# Mutating a minibinder against ribosomal protein bS6

The target was the bacterial small ribosomal subunit protein bS6.

Target sequence: MVQVRIWYLIIMQNYELMLLLNPNTMDEVDQFLDDLKKIIQENKGDLVDTKLLGKRQLAYPINNMNYANYVHLDVKIEPETLPILEEKFRYDQNVFRHLTVKLGV

Starting binder sequence: MSEEEIEKYAENVAESFVEQLIEEGIISDEKKAKKFFKLLKKKLKKEAKKYKDTKAERAAAAFENLQLALFEFQKFLNQ

In silico complex, binder last:
């Protein structure tokens, strides 16, 4: 069950990113996405699609909030870019949670 | 989604979430990680059937279930 670290090829891979953002930062979402897009582009990747799902009620509170701003991203990046993005998400106080899913195809 | 695609999706999502929890230090025991992975996979498979219309909505629903499962799992860790 513990995932063995998989060697990623140096070619581009497709990932889904699901982000739960601080609901009080909805006016700042565009800047956040621009910053993320710059990081992806600097690392030769592409932000393929962005879906702003809006503020949604959480099944239980996160950071004492009952809502989060849900954002879904499709990205095409080299595997080495993932640690960079995940570190950004981990240390940004406005990112309540993130999930990265590697697509099978 | 076919049954096979649902199973693979649930496996990928559960694996990614458990890996993230290990990296964050929330789970350090391999046996507990394996138990949680199996729990998540079953839960996600059941829920993925409900949200097959769009990729983004399926991911949102899956993530909500992961957060709830983690909340319940932390209670289990103290047993």
């Amino acid at each position: 069950m513990v995932q063995v670290r998989i060697w990623y090829l140096i070619i581009m891979q497709n990932y889904e990113l699901m982000l739960l953002l601080n609901p009080n930062t909805m006016d700042e979402v565009d800047q956040f996405l621009d910053d993320l897009k710059k990081i992806i582009q600097e690392n030769k990747g592409d932000l393929v699609d962005t879906k702003l799902l809006g503020k949604r009620q959480l099944a239980y509170p996160i950071n004492n909030m009952n809502y989060a701003n849900y954002v879904h991203l499709d990205v095409k990046i080299e595997p080495e870019t993932l640690p960079i993005l995940e570190e950004k998400f981990r240390y940004d106080q406005n990112v309540f949670r993130h999930l990265t899913v590697k697509l099978g195809v | 989604m076919s049954e096979e695609e649902i199973e693979k999706y649930a496996e990928n999502v559960a694996e990614s979430f458990v890996e993230q929890l290990i990296e964050e230090g929330i789970i350090s025991d391999e046996k507990k990680a394996k138990k949680f992975f199996k729990l998540l996979k079953k839960k996600l498979k059941k829920e993925a059937k409900k949200y097959k219309d769009t990729k983004a909505e399926r991911a949102a629903a899956a993530f909500e279930n992961l957060q709830l499962a983690l909340f319940e799992f932390q209670k289990f860790l103290n047993q």

All structures and outcomes here were computed with a structural model, so they are plausible predictions that remain unmeasured.

## Mutant 1: Leu66→Lys

Leu66, on the binder's third helix, rested against target Leu99. Changing it to lysine was predicted to impair binding severely, and the starting design was kept. The mutant could not be placed reliably on the target, perhaps because a charged side chain is costly to bury beside a leucine.

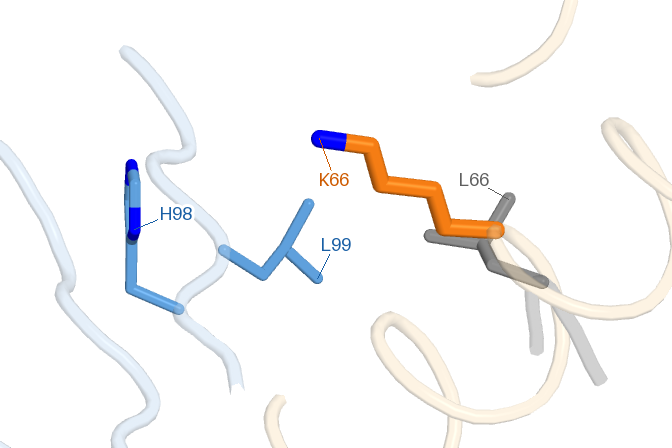
Leu66→Lys near target His98 and Leu99, with the old side chain gray, the new one orange and the target's residues blue. Each close-up shows one of several predicted models, with close polar atoms joined by dashes; the description keeps to bonds found in a majority of the models.

## Mutant 2: Glu19→Thr

Threonine replaced Glu19, a first-helix residue with no lasting target contact. The mutation was predicted to be neutral and was dropped. Thr19 made no steady contact either, and the binder lost hydrogen bonds from Gln20 to the target's His98 backbone and from its Gln67 backbone to target Tyr60, at no apparent cost.

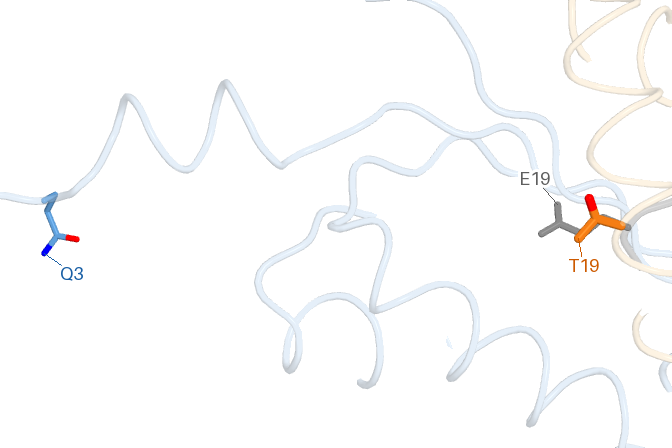
Glu19→Thr, shown with target Gln3.

## Mutant 3: Lys34→Leu

Lys34, on the second helix and without a steady target partner, became leucine. This was expected neither to help nor to hurt, so lysine stayed. Leu34 also remained out of the interface, and small rearrangements around binder Gln67 and Leu68 seemed to matter little.

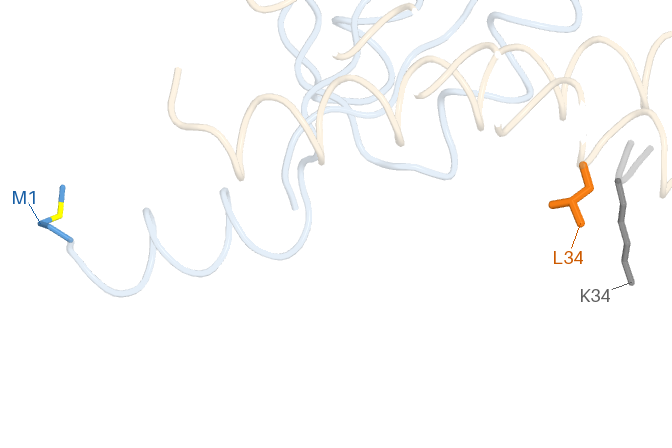
Lys34→Leu, shown with target Met1.

## Mutant 4: Ala59→Leu

The binder's Ala59, on the third helix, only grazed target Glu16, Met18 and His72. Leucine here was expected to enhance affinity greatly, and this mutant became the best design so far.

Leu59 settled against all of those residues and reached target Val101. The larger hydrophobic side chain probably filled space over the target's sheet that alanine had left empty, outweighing some contacts lost by binder Leu66 and Gln67.

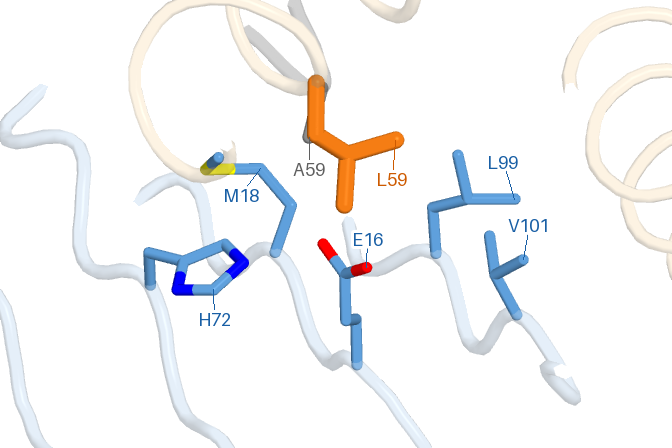
Ala59→Leu among target Glu16, Met18, His72, Leu99 and Val101.

## Mutant 5: Phe71→His

Phe71, on the third helix, lay against target Tyr60. Swapping it for histidine was predicted to be neutral, and the swap was not kept. His71 met the same tyrosine, suggesting that a smaller, more polar ring could serve equally well.

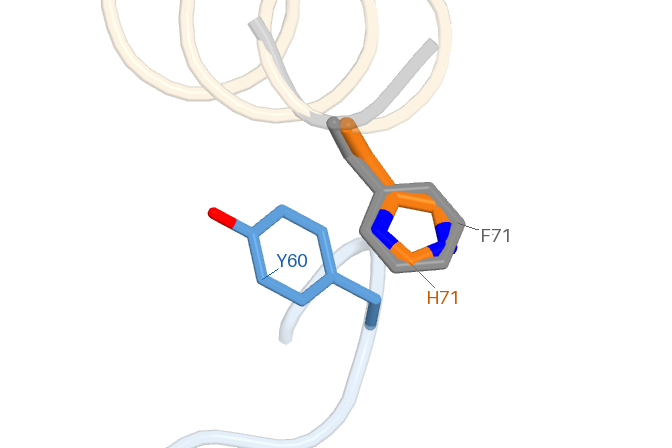
Phe71→His beside target Tyr60.

## Mutant 6: Glu4→Lys

This mutation reversed the charge of Glu4, which sat early in the first helix without a stable target contact. Affinity was expected to stay about the same, and glutamate was retained. The lysine found no partner either, which probably explained the indifference.

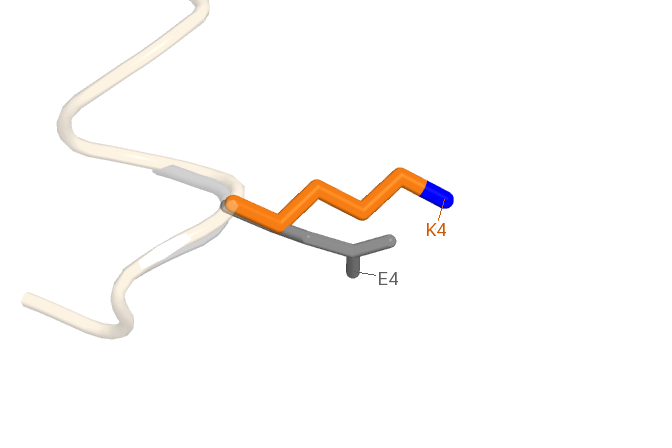
Glu4→Lys, with no target residue near enough to draw.

## Mutant 7: Glu24→Pro, Ala56→Val, Glu64→Val

First-helix Glu24 brushed target His98. On the third helix, Ala56 nestled among target Lys51, Leu53 and His72, while Glu64 leaned on target Tyr70. Together, the mutations were predicted to be strongly deleterious and were discarded.

Both valines kept their predecessors' partners, but Pro24 had no steady contact, and binder Lys55 and Leu59 lost touch with target His72. Val56 may have wedged the surfaces apart, or proline may have distorted its helix; neither was tested alone.

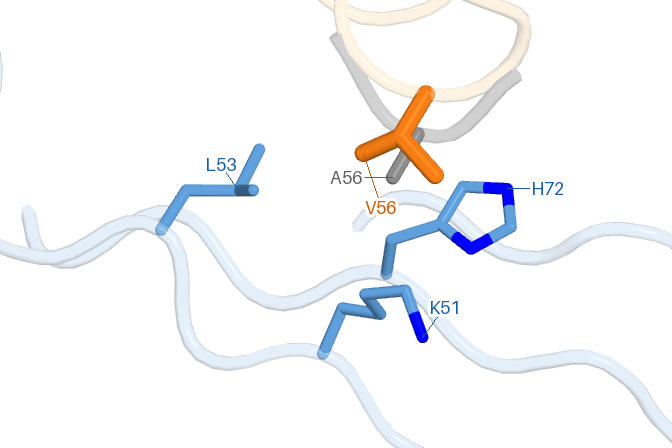
Ala56→Val against target Lys51, Leu53 and His72.

## Mutant 8: Lys55→Asn, Leu59→Val, Phe63→Val

These residues ran along the third helix. Lys55 touched target His72 and formed a salt bridge with Asp74, Leu59 covered the patch around target Met18 and Val101, and Phe63 spanned target Met18, Leu20, Arg97, His98 and Leu99. The combination was expected to hurt badly and was rejected.

No dependable binding arrangement emerged. Shortening all three side chains plausibly hollowed out the interface and removed a charge pair, though their separate effects were unknown.

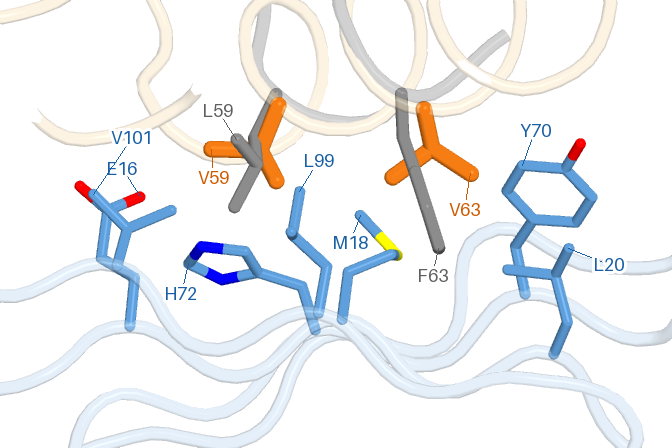
Phe63→Val and Leu59→Val, with target residues including Met18, Leu20, His72, Leu99 and Val101.

## Mutant 9: Leu21→Ala, Glu23→Arg

On the first helix, Leu21 had no regular target contact, and Glu23 sat near the similarly charged target Glu86. The predicted effect was neutral, leaving the best design so far unchanged.

Arg23 formed a salt bridge with Glu86, and binder Gln20 gained a hydrogen bond to target His98. Either these were worth little, or trimming Leu21 offset them.

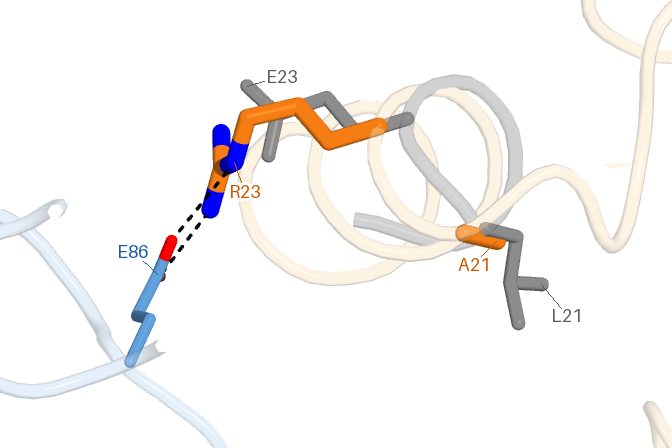
Glu23→Arg and Leu21→Ala, shown with target Glu86.

## Mutant 10: Ile26→Ala, Thr54→Ser, Phe71→Lys

Ile26 and Thr54 lay in binder loops without persistent target contacts, while Phe71 rested on target Tyr60. The set was predicted to improve binding, and all three mutations were carried forward.

Ala26 and Ser54 stayed out of the interface, and Lys71 still lay against Tyr60, as a lysine's long chain can on an aromatic ring. Binder Glu64 also regained a hydrogen bond to target Tyr70. These modest changes did not reveal which mutation mattered.

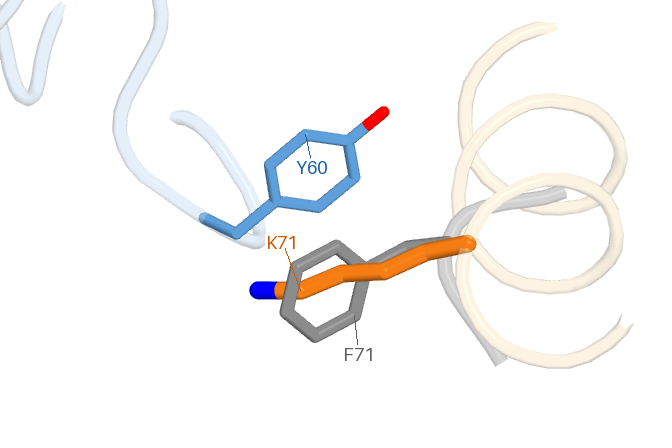
Phe71→Lys beside target Tyr60.

## Mutant 11: Gln20→Tyr, Gln67→Asn, Leu68→Val

First-helix Gln20 touched target His98 and hydrogen-bonded to its backbone. On the third helix, Gln67 contacted target Tyr60, including through a backbone hydrogen bond, and Leu68 lay against target Ala59 and Tyr60. These mutations were expected to reduce affinity sharply, and none was kept.

Tyr20 and Asn67 retained their neighbors but lost the hydrogen bonds, and Val68 hardly reached the target's loop. Any of these losses could have contributed.

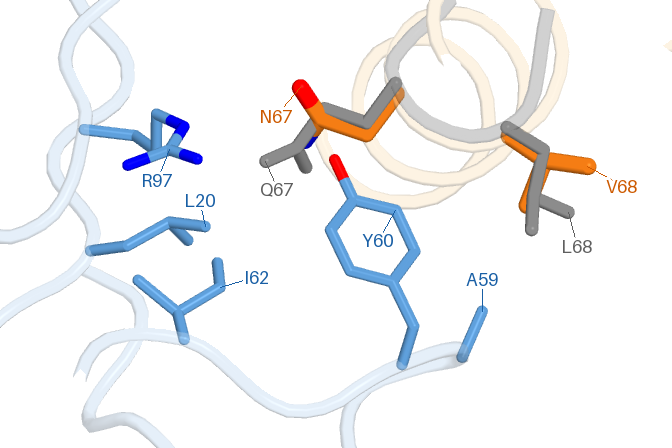
Gln67→Asn and Leu68→Val near target Leu20, Ala59, Tyr60, Ile62 and Arg97.

## Mutant 12: Glu23→Arg, Glu64→Asn

Binder Glu23 still faced the negative charge of target Glu86, and binder Glu64 touched and hydrogen-bonded to target Tyr70. Predicted to be beneficial, this pair of mutations joined the best design so far.

Arg23 paired with Glu86, while Asn64 kept the Tyr70 interactions and reached target Ala59. Binder Asn12 and Ser16 gained hydrogen bonds to the target's Lys102 backbone, as did binder Glu24 to target His98, although binder Val13 and Gln20 lost some packing. Turning repulsion into attraction may have contributed, but Arg23 had also appeared in the neutral mutant 9, so neither mutation could take sole credit.

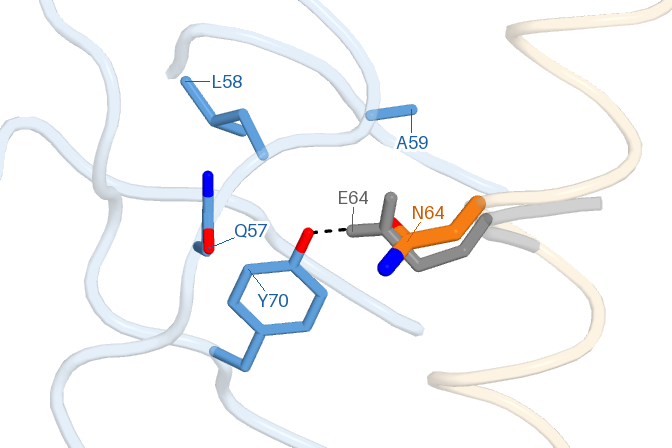
Glu64→Asn with target Gln57, Leu58, Ala59 and Tyr70.

## Mutant 13: Lys8→Glu, Lys35→Glu, Asn65→Met

These positions, one on each binder helix, had no steady target partners. Binding was predicted to be essentially unchanged, and the mutations were left behind. The new side chains likewise stayed out of contact, and changes elsewhere, including lost hydrogen bonds from binder Asn12 and Glu24, had little apparent net effect.

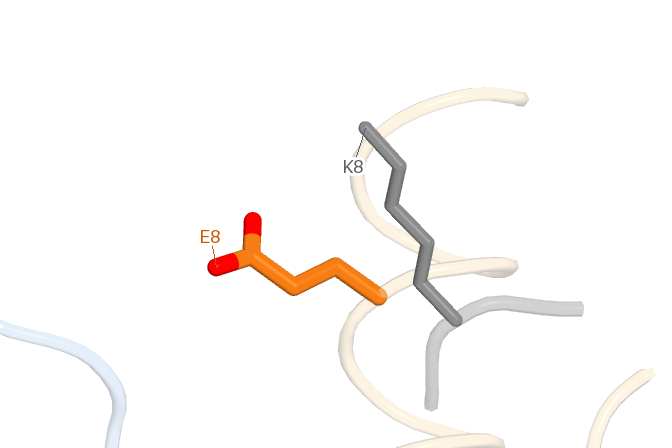
Lys8→Glu, with no target residue within drawing range.

## Mutant 14: Glu4→Lys, Lys52→Pro, Asn65→Met

Neither the helical Glu4 and Asn65 nor the loop residue Lys52 engaged the target consistently. This mutant was predicted to be neutral and was not adopted.

The replacements made no steady contacts, but the binder shifted. Its Tyr9 reached target Glu16 and Leu103, while its Lys55 let go of target His72 and Asp74 and its Asn12 lost the bond to target Lys102. The gains and losses may have canceled.

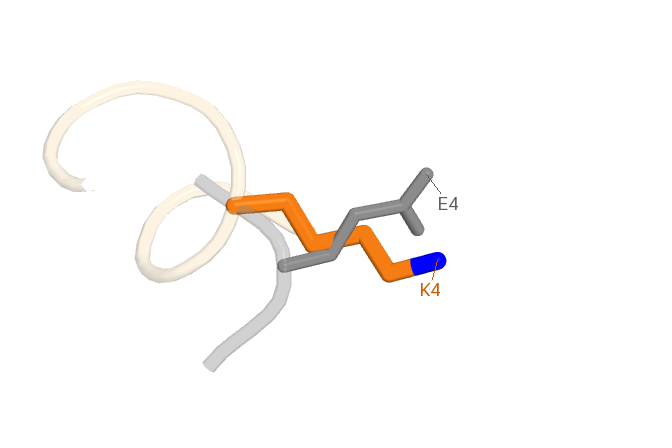
Glu4→Lys, with no target residue close enough to show.

## Mutant 15: Phe76→Glu

Phe76, near the end of the third helix, had no lasting contact with the target. Glutamate there was expected to leave affinity about where it was, so phenylalanine remained. Glu76 was similarly unengaged, consistent with a position outside the interface.

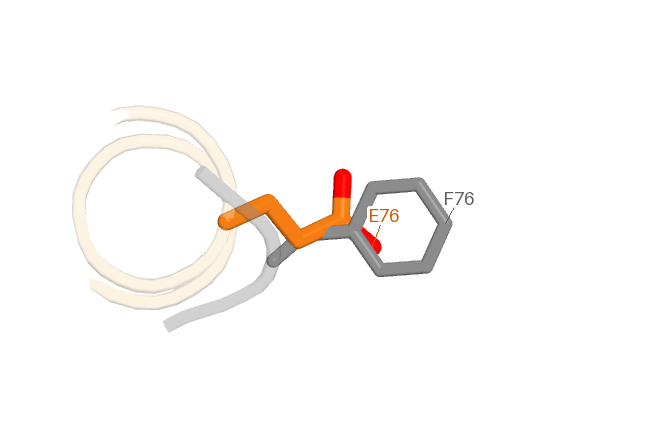
Phe76→Glu, too far from the target for any of its residues to be drawn.

## Mutant 16: Ala56→Ser, Leu59→Ala, Asn64→Met

Binder Ala56 sat against target Lys51, Leu53 and His72; Leu59 covered target Glu16, Met18, His72, Leu99 and Val101; and Asn64 met target Ala59 and Tyr70. Changing them together was predicted to impair binding greatly, and the best design so far stood.

Ser56 kept the same neighbors, the binder's Ala59 scarcely reached the sheet, and Met64 lost target Tyr70. Given mutant 4, removing the leucine was probably a major cause.

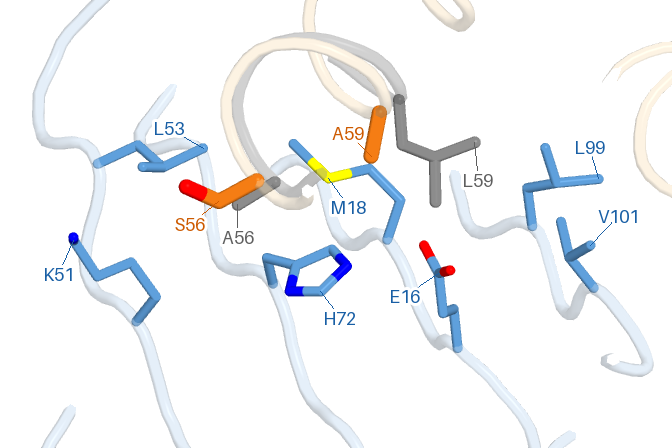
Ala56→Ser and Leu59→Ala, with target residues including Glu16, Met18, Lys51, Leu53 and His72.

## Mutant 17: Arg23→His, Ala56→Ile, Asn64→Leu

Binder Arg23 had its salt bridge to target Glu86, Ala56 its seat by target Lys51, Leu53 and His72, and Asn64 its hydrogen bond to target Tyr70. The mutations were expected to hurt substantially and were set aside.

His23 merely skimmed target Arg90, and Leu64 touched target Leu58 and Ala59 but not Tyr70. Ile56 kept alanine's partners, yet binder Lys55 and Leu59 lost target His72, as in mutant 7. That repetition suggested crowding at position 56, although the lost polar interactions could also have mattered.

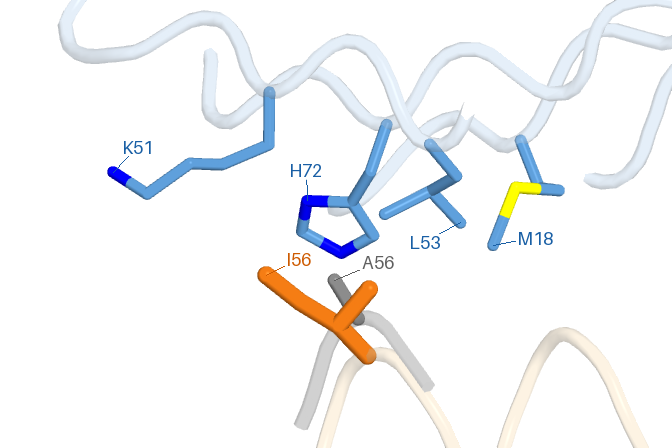
Ala56→Ile among target Met18, Lys51, Leu53 and His72.

## Mutant 18: Asn12→Val, Ser16→Ile

On the first helix, Asn12 and Ser16 hydrogen-bonded to the backbone of target Lys102, and Ser16 also touched target Val101. Replacing them was predicted to be highly deleterious, so both stayed.

Val12 met target Leu103 and Ile16 met Val101, but the Lys102 bonds disappeared, along with those from binder Gln20 to target His98 and Thr100. This stretch of target backbone apparently needed polar partners, which hydrocarbon side chains cannot replace.

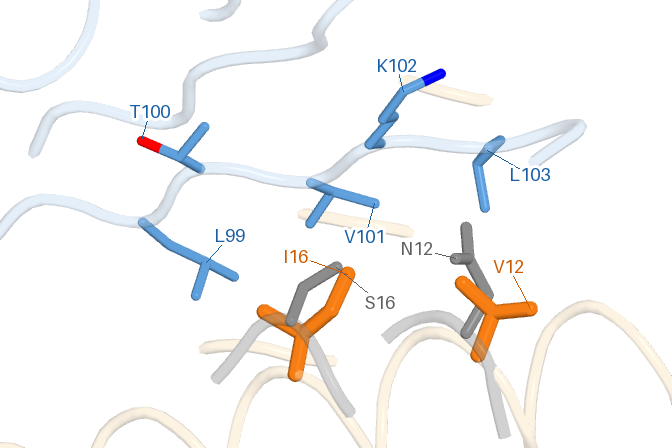
Ser16→Ile and Asn12→Val alongside target Leu99 through Leu103.

## The final design and what the predictions favor

The overall best was mutant 12, which carried Glu23→Arg, Ile26→Ala, Thr54→Ser, Ala59→Leu, Glu64→Asn and Phe71→Lys. It was predicted to bind far better than the starting design, with a confidently modeled interface.

Final binder sequence: MSEEEIEKYAENVAESFVEQLIREGAISDEKKAKKFFKLLKKKLKKEAKKYKDSKAERLAAAFNNLQLALKEFQKFLNQ

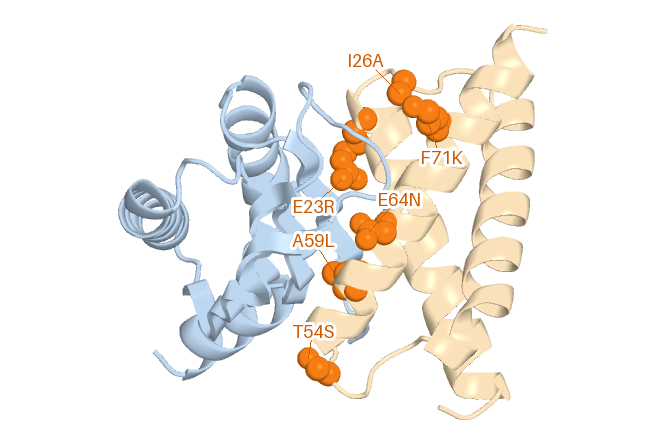
The final complex, with the target pale blue, the binder pale orange and the side chains that differ from the start as orange spheres.

The predictions favored a hydrophobic center on the binder's third helix, with Leu59, Phe63 and Leu66 covering the target's sheet around Met18, Leu99 and Val101. Single mutations gave the clearest evidence, favoring leucine over alanine at 59 and over lysine at 66.

The other preferences were less certain because they came mostly from combined mutations. Binder position 56 appeared to suit a small alanine, and position 64 a polar residue able to hydrogen-bond to target Tyr70. Binder Asn12, Ser16 and Gln20 supplied polar partners for the target's backbone from His98 to Lys102, while positive residues at binder 23 and 55 complemented target Glu86 and Asp74. Binder Gln67 and Leu68 reached the target's Tyr60 loop, where position 71 tolerated either a ring or lysine.

The predictions argued against charging or shrinking the hydrophobic center, putting branched side chains at 56, and trading the hydrogen-bonding residues at 12, 16, 20 and 64 for more hydrophobic ones.